The binder covers an exposed β-strand and the neighbouring sheet surface of a lipocalin-like protein from Flavobacterium. The strand offers backbone hydrogen bonds, while the sheet and nearby loops present aromatic and aliphatic side chains among polar ones.

Target sequence: MKKLRFLTFIVLLFASCNSNENPPIAEPLTFEPSLLLKTWTYDTVLLQGNLYLYDHNPDCFKDYFTYRNNEGQMYQYDEIYFTNTYCSGNQSILTWEPAGDHINFYFGTVIVDEYKVISLTEKLFTFAIDRDIDNDGKKEHLIITAIPYDIFNSSKIKDKKNQKLKTFPVKLNF

Starting minibinder, 72 residues: MKEKELLVQFNVIYPKDVSEEILENFKKKQEEKGEDMKEFFKGEDIEYKLKEKPSENPDYSILRLDVWRILN

Modelled complex:
């Protein structure tokens, strides 16, 4: 009886060690990844049927993120979130990989995030995430819409006015 | 006397145990950002400096790029 418990414990340890994944996965993609290869900014957040404007620091650049394809290996990704007090941004540099209807994000070999792609066009990127945005231990389901952003050009891409929408009270940063 | 104004700051927060290769890639990305800021603010006297700084979380460090306008 007691010796069988040791054997069971050992078997569980072996099962834990067999979790190696092979990226990229050969699953059919539901979106065209080349459409991601630009700089985006956040536009809106949908939470529980309520549509909010994303809350950028108006005295700085917009919060933005960029997908790149470097040298045919892991794809490069960077995102930046500016504080609300002055123009200081916190940047994450990751790699990304499309898989099925998701985008996986890695730091080194560790998966650190995933987006579910809902829609992707040249001008609109809509995705879903689950986040504990109010620190209550429960993850909220958020639907985020992003639009192309040209940080270095006088041309404005985000030109729509929806003055009736409230701003979303939480940064989406990692 | 040189006076300067901080225009923008970019922070990369990273685990202290990252490989030297990963850290050099982060430094390269920050230097590229600095050169991009010179182009964005062309017509102004722009300087940038990259520093390593401690994070509030002791397992992490910060690679901070400060971008200044030089006032004279």
């Amino acid at each position: 009886m007691k010796k069988l418990r040791f054997l069971t414990f050992i078997v569980l340890l072996f099962a834990s060690c067999n979790s190696n994944e092979n990226p990229p996965i050969a699953e059919p993609l539901t979106f065209e990844p080349s459409l991601l290869l630009k700089t985006w900014t956040y536009d809106t957040v949908l939470l529980q049927g309520n549509l909010y404007l994303y809350d950028h620091n108006p005295d700085c650049f917009k919060d933005y993120f960029t997908y790149r394809n470097n040298e045919g290996q892991m794809y490069q990704y960077d995102e930046i979130y500016f504080t609300n007090t002055y123009c200081s941004g916190n940047q994450s540099i990751l790699t990304w990989e499309p898989a099925g209807d998701h985008i996986n994000f890695y730091f080194g070999t560790v998966i650190v995030d995933e987006y579910k792609v809902i829609s992707l066009t040249e001008k609109l990127f809509t995705f879903a995430i689950d986040r504990d945005i109010d620190n209550d231990g429960k993850k909220e389901h958020l639907i985020i819409t992003a639009i192309p952003y040209d940080i270095f050009n006088s041309s404005k891409i985000k030109d729509k006015k929806n003055q009736k929408l409230k701003t979303f009270p939480v940064k989406l940063n990692f | 006397m040189k006076e300067k104004e901080l225009l923008v700051q970019f922070n990369v927060i990273y685990p202290k145990d990252v490989s030297e290769e990963i850290l050099e890639n982060f430094k390269k990305k920050q230097e590229e950002k600095g050169e991009d800021m010179k182009e964005f603010f062309k017509g102004e006297d722009i300087e940038y400096k990259l520093k390593e700084k401690p994070s509030e979380n002791p397992d992490y460090s910060i690679l901070r790029l400060d971008v200044w306008r030089i006032l004279n």

The binder's first strand pairs with the target's, as binder Q9 and N11 form backbone hydrogen bonds to target C87, G89 and Q91. Its first helix stretches from target F107 to target F61, I151 and F152. Every structure and outcome here is a computed prediction, and none is a laboratory measurement. Each variant edits the best binder so far, called the working design, and is compared with it.

## Variant 1: position 10

The edit is F to I at position 10, in the first strand, where the ring rests against target I80 and F82. It is predicted to be deleterious. No reliable pose emerges, but a shorter, branched side chain probably cannot fill the space the ring occupies.

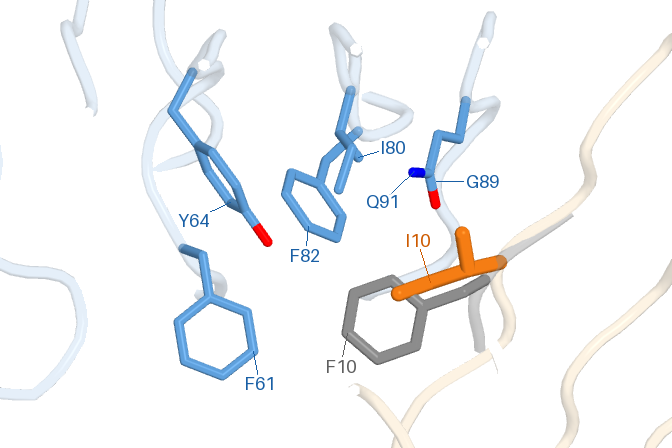
F to I at position 10 near target I80 and F82, with the old side chain gray, the new one orange and target residues blue. In every panel, a dashed line is a polar contact in that particular model; the description keeps to bonds found in a majority of the models.

## Variant 2: position 8

V to F at position 8 enlarges a strand residue that touches target F61 and C87. The result is a predicted loss, with the binder's placement uncertain. The ring may be too bulky for this site.

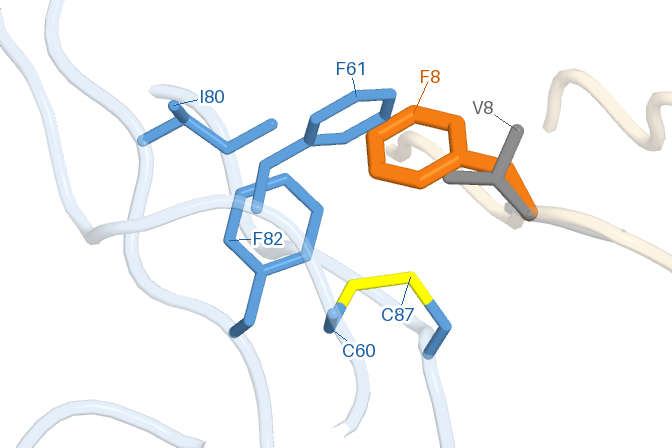
V to F at position 8, overlaid on the earlier pose, near target F61 and C87.

## Variant 3: position 36

D to P at position 36 alters a helix residue lying against target F152. This variant is predicted to bind worse and has no dependable pose. Losing the aspartate may matter in itself, and proline also tends to disrupt helices because it lacks a backbone NH.

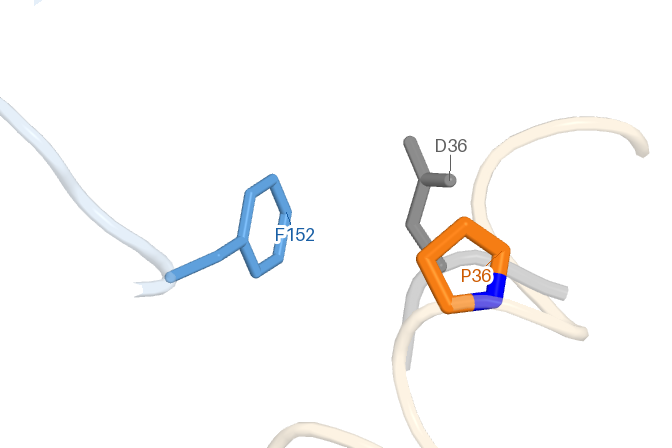
D to P at position 36, overlaid on the earlier pose, beside target F152.

## Variant 4: positions 7 and 10

L to A at position 7 accompanies F to I at position 10. In the strand, binder L7 grazes target C87, while binder F10 meets target I80 and F82. The predicted effect is negative, and the new contacts are unresolved. The edit at position 10 is unfavorable alone, so it could account for this result.

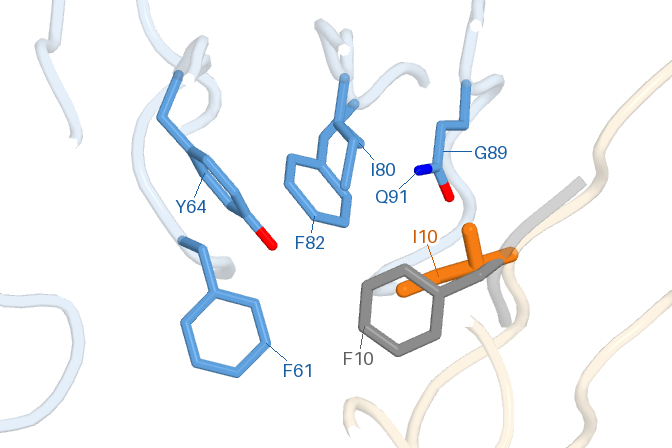
F to I at position 10, with target F61, I80 and F82.

## Variant 5: positions 25 and 36

The helix receives N to L at position 25 and D to N at position 36. Binder N25 only brushes target Q76, and binder D36 contacts target F152. A large predicted loss follows, without a trustworthy pose. Asparagine keeps roughly the shape of aspartate, so the missing charge may matter, though the leucine could equally be responsible.

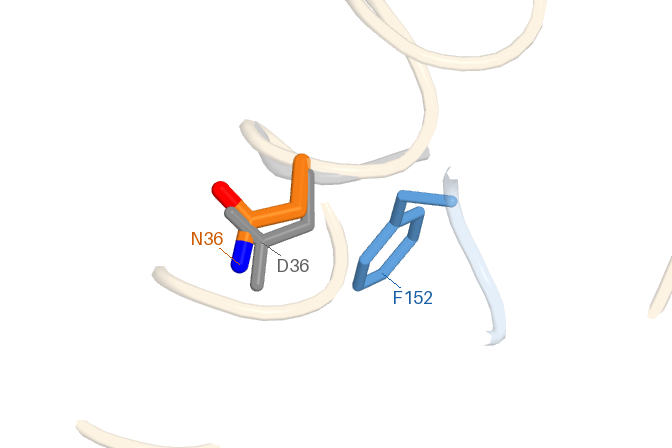
D to N at position 36, superimposed on the earlier pose, next to target F152.

## Variant 6: positions 33 and 36

Here the edits are K to V at position 33 and D to I at position 36. Binder K33 hydrogen bonds to target Y64, a helical turn from where binder D36 meets target F152. The pair is predicted to be strongly deleterious, and no clear pose is found. Valine cannot make that hydrogen bond, and two β-branched residues may weaken the helix.

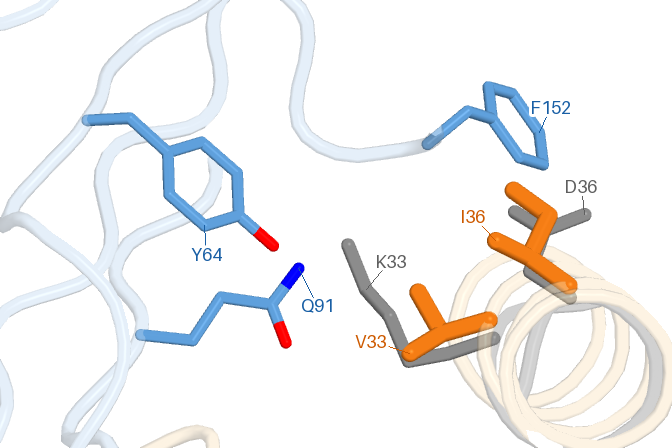
K to V at position 33 and D to I at position 36, with target Y64, Q91 and F152.

## Variant 7: positions 13 and 33

I to N at position 13 comes with K to R at position 33. Binder I13, on the strand, skims target N90 and Q91, while binder K33 bonds to target Y64. The variant is predicted to bind worse, and its placement is uncertain. Arginine preserves charge but changes hydrogen-bond geometry, which might matter, although neither edit is tested alone.

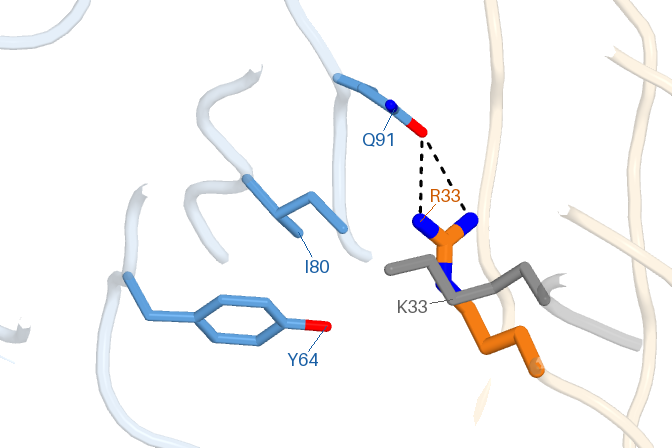
K to R at position 33, near target Y64, I80 and Q91.

## Variant 8: positions 9 and 41

This variant combines Q to D at position 9 with F to Y at position 41. Binder Q9 pairs with the backbone of target C87 and G89, and both touches and hydrogen bonds to target S88. Binder F41, in the helix, has no consistent target contact.

Together the edits are predicted to be beneficial, and both enter the working design. Binder D9 keeps the glutamine's contacts and binder Y41 reaches target F61, although binder N11 loses a hydrogen bond to target N90. The gain could come from the added aromatic packing, a shorter partner for target S88, or both.

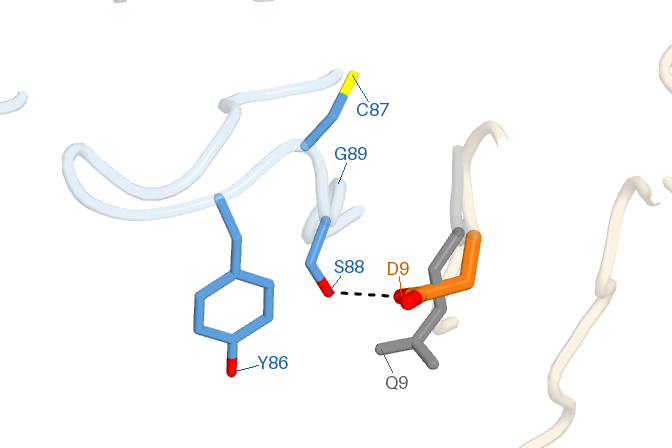
Q to D at position 9, alongside target C87, S88 and G89.

## Variant 9: position 13

I to E at position 13 replaces a strand residue that now only grazes target Q91. The predicted effect is positive, and the glutamate is carried forward. Its contact with target Q91 is just as marginal, so contacts do not explain the gain. A charged group may simply suit this peripheral position better.

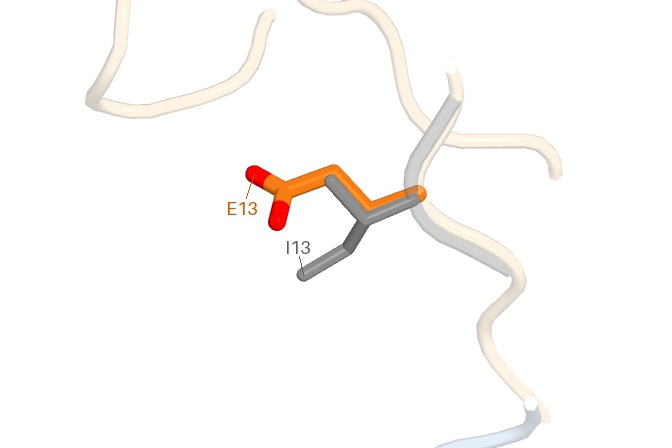
I to E at position 13, with no target residue close enough to be drawn.

## Variant 10: position 39

E to F at position 39 changes a helix residue that leans on target F152 in the working design. The variant is predicted to bind far worse and cannot be placed reliably. An aromatic neighbour does not guarantee useful stacking, and this site may favor a flexible, charged side chain.

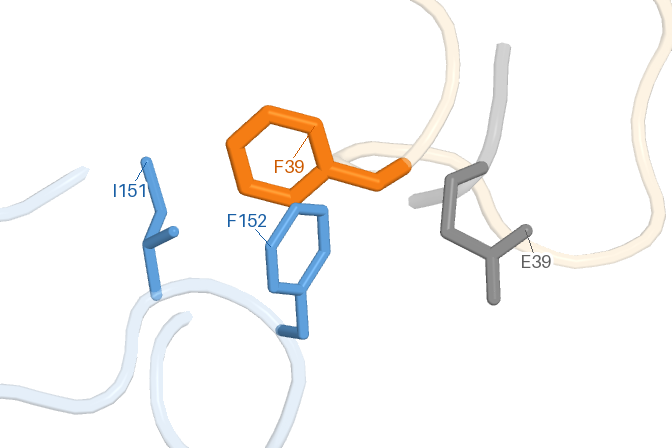
E to F at position 39, overlaid on the earlier pose, near target I151 and F152.

## Variant 11: positions 13 and 36

The edits are E to Y at position 13 and D to Y at position 36. Binder E13 lightly touches target Q91, and binder D36 sits against target F152. The predicted loss is large, with no credible pose. Both edits trade an acid for a bulky ring, so charge or size could be responsible at either site.

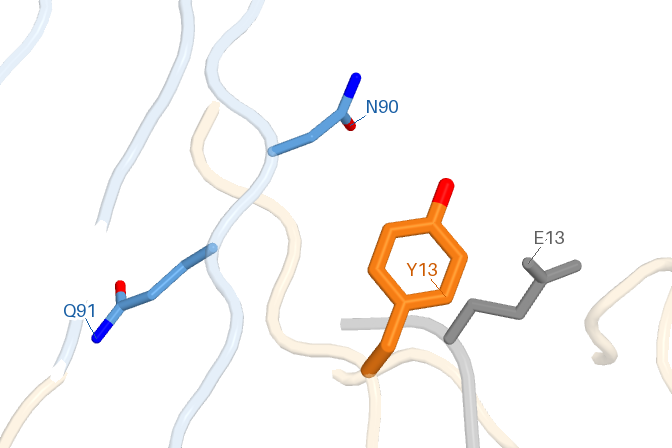
E to Y at position 13, beside target N90 and Q91.

## Variant 12: positions 22 and 40

I to W at position 22 and F to Y at position 40 lie toward opposite ends of the helix. Binder I22 brushes target F107, while binder F40 nestles against target F61, I151, F152 and K156. The predicted effect is strongly negative.

Binder W22 makes no stable contact, and binder Y40 keeps the old partners except target K156. Binder K33 gains a hydrogen bond to target Q91, but binder P15, V18 and F26 all lose target F107. The tryptophan may disturb that cluster, though a cost from the tyrosine cannot be excluded.

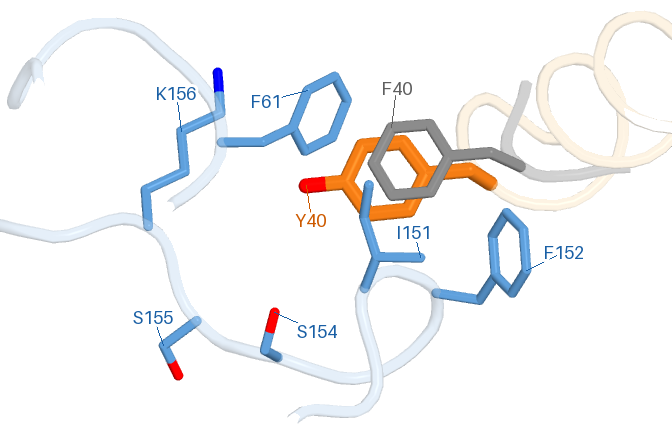
F to Y at position 40, among target F61, I151, F152 and K156.

## Variant 13: positions 12 and 40

V to I at position 12 is paired with F to I at position 40. On the strand, binder V12 contacts target Q91 and I93, while binder F40 meets target F61, I151, F152 and K156. The variant is predicted to bind better and becomes the working design.

Binder I12 keeps the valine's partners, binder I40 keeps all of the ring's except target K156, and binder K33 gains a hydrogen bond to target Q91. An extra carbon at position 12 may tighten packing, or a smaller residue at position 40 may fit the target loops more easily. Their contributions cannot be separated.

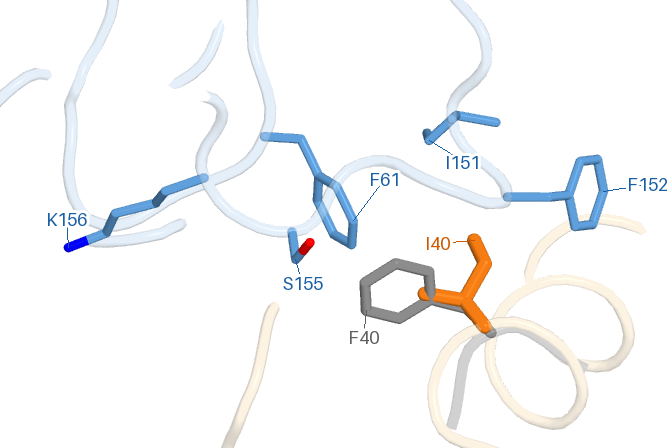
F to I at position 40, among target F61, I151, F152 and K156.

## Variant 14: positions 12 and 29

The edits are I to W at position 12 and K to W at position 29. Binder I12 touches target Q91 and I93. Binder K29, in the helix, lies against target Q76 and I93, hydrogen bonds to that glutamine, and sits near the like charge of target R68. The combination is predicted to be strongly deleterious.

Binder W12 keeps target Q91 but trades target I93 for F107, and binder W29 retains the packing without the hydrogen bond. Binder F10 and K33 both lose target Q91. Two large rings probably crowd this region, outweighing any relief of charge repulsion.

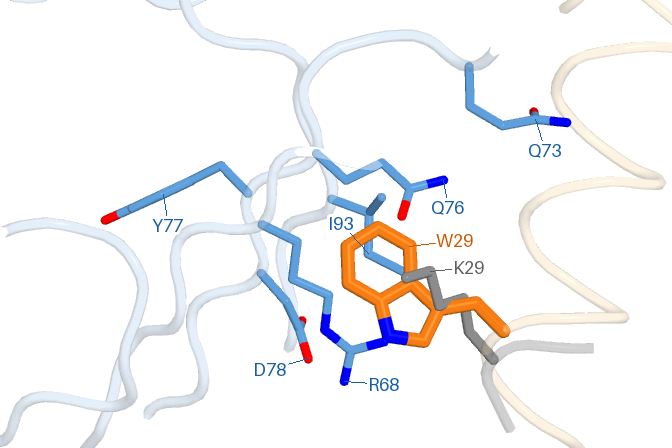
K to W at position 29, near target R68, Q76 and I93.

## Variant 15: position 8

V to L at position 8 lengthens the strand side chain facing target F61 and C87. The edit is predicted to be about neutral, so valine stays. Leucine reaches the same partners, while binder K33 loses its bond to target Q91. The site seems to tolerate a somewhat larger aliphatic group more readily than phenylalanine.

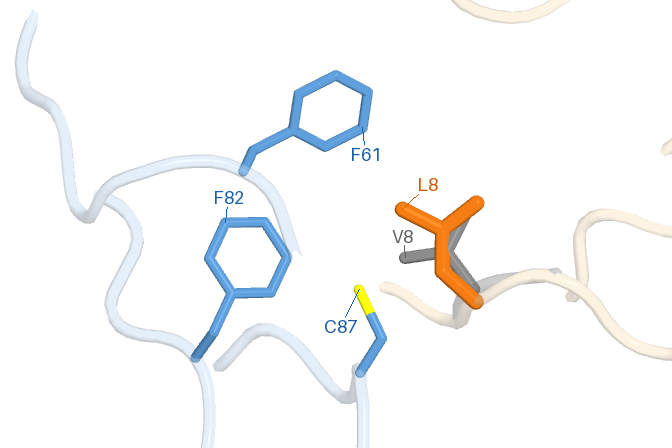
V to L at position 8, with the old binder overlaid on the new pose, near target F61, F82 and C87.

## Variant 16: positions 12 and 37

I to M at position 12 comes with M to K at position 37. Binder I12 rests on target Q91 and I93, and binder M37, in the helix, on target F61. A large predicted loss results, leaving the pose undetermined. Placing a charge in a hydrophobic patch may be costly, as may losing a strand-favoring, β-branched residue.

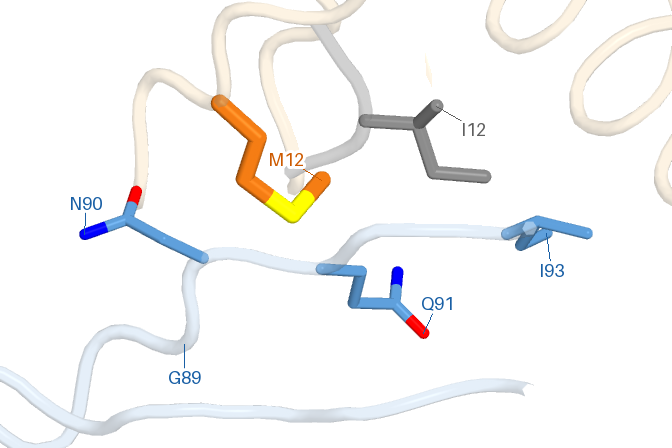
I to M at position 12, superimposed on the earlier pose, near target Q91 and I93.

## Variant 17: position 26

F to K at position 26 replaces a helix ring that covers target I93 and F107. The variant is predicted to bind much worse. The lysine only grazes target I93, and binder K29 loses both its packing on that residue and its proximity to target R68. The ring likely holds this part of the helix against the sheet.

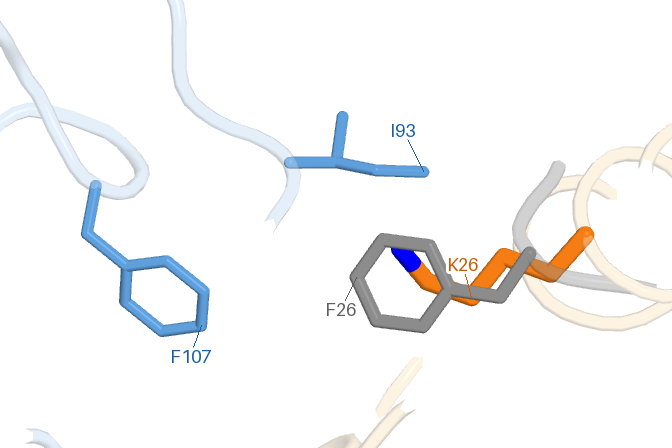
F to K at position 26, with target I93 and F107.

## The final design

The best design is variant 13, which is predicted to bind far better than the start. It carries Q to D at position 9, V to I at position 12, I to E at position 13, F to I at position 40 and F to Y at position 41.

Final sequence: MKEKELLVDFNIEYPKDVSEEILENFKKKQEEKGEDMKEIYKGEDIEYKLKEKPSENPDYSILRLDVWRILN

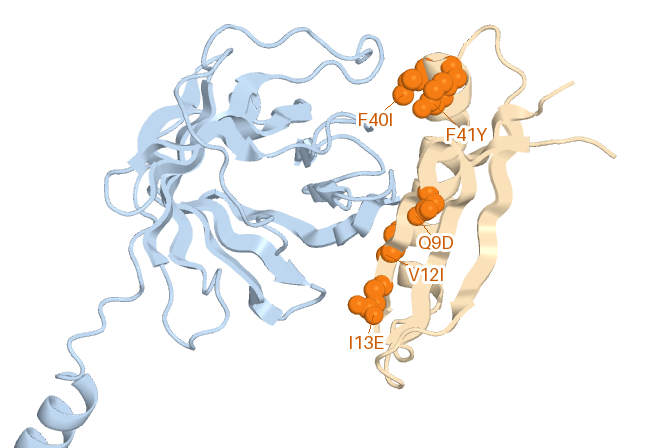
The final complex, with the target pale blue, the binder pale orange and side chains that differ from the start as orange spheres.

## What this target wants

The predictions favor a binder strand whose positions 9 and 11 pair with the backbone of target C87, G89 and Q91. Around that pairing, they favor valine or leucine at position 8, phenylalanine at 10, a compact β-branched residue at 12 and glutamate at 13.

Binder F26 covers target I93 and F107, with binder P15 and V18 joining it on the latter. Binder M37, I40 and Y41 supply hydrophobic packing around target F61, while binder K29, Q30 and K33 offer hydrogen bonds to target Q76 or Q91. Support for binder D9, I12, I40 and Y41 comes only from paired edits.

The predictions also favor keeping the acids at binder positions 36 and 39, beside target F152. They disfavor proline at 36, phenylalanine at 8 or 39, and lysine at 26. Paired edits suggest, less firmly, avoiding tryptophan at 12, 22 and 29, and a charge at 37.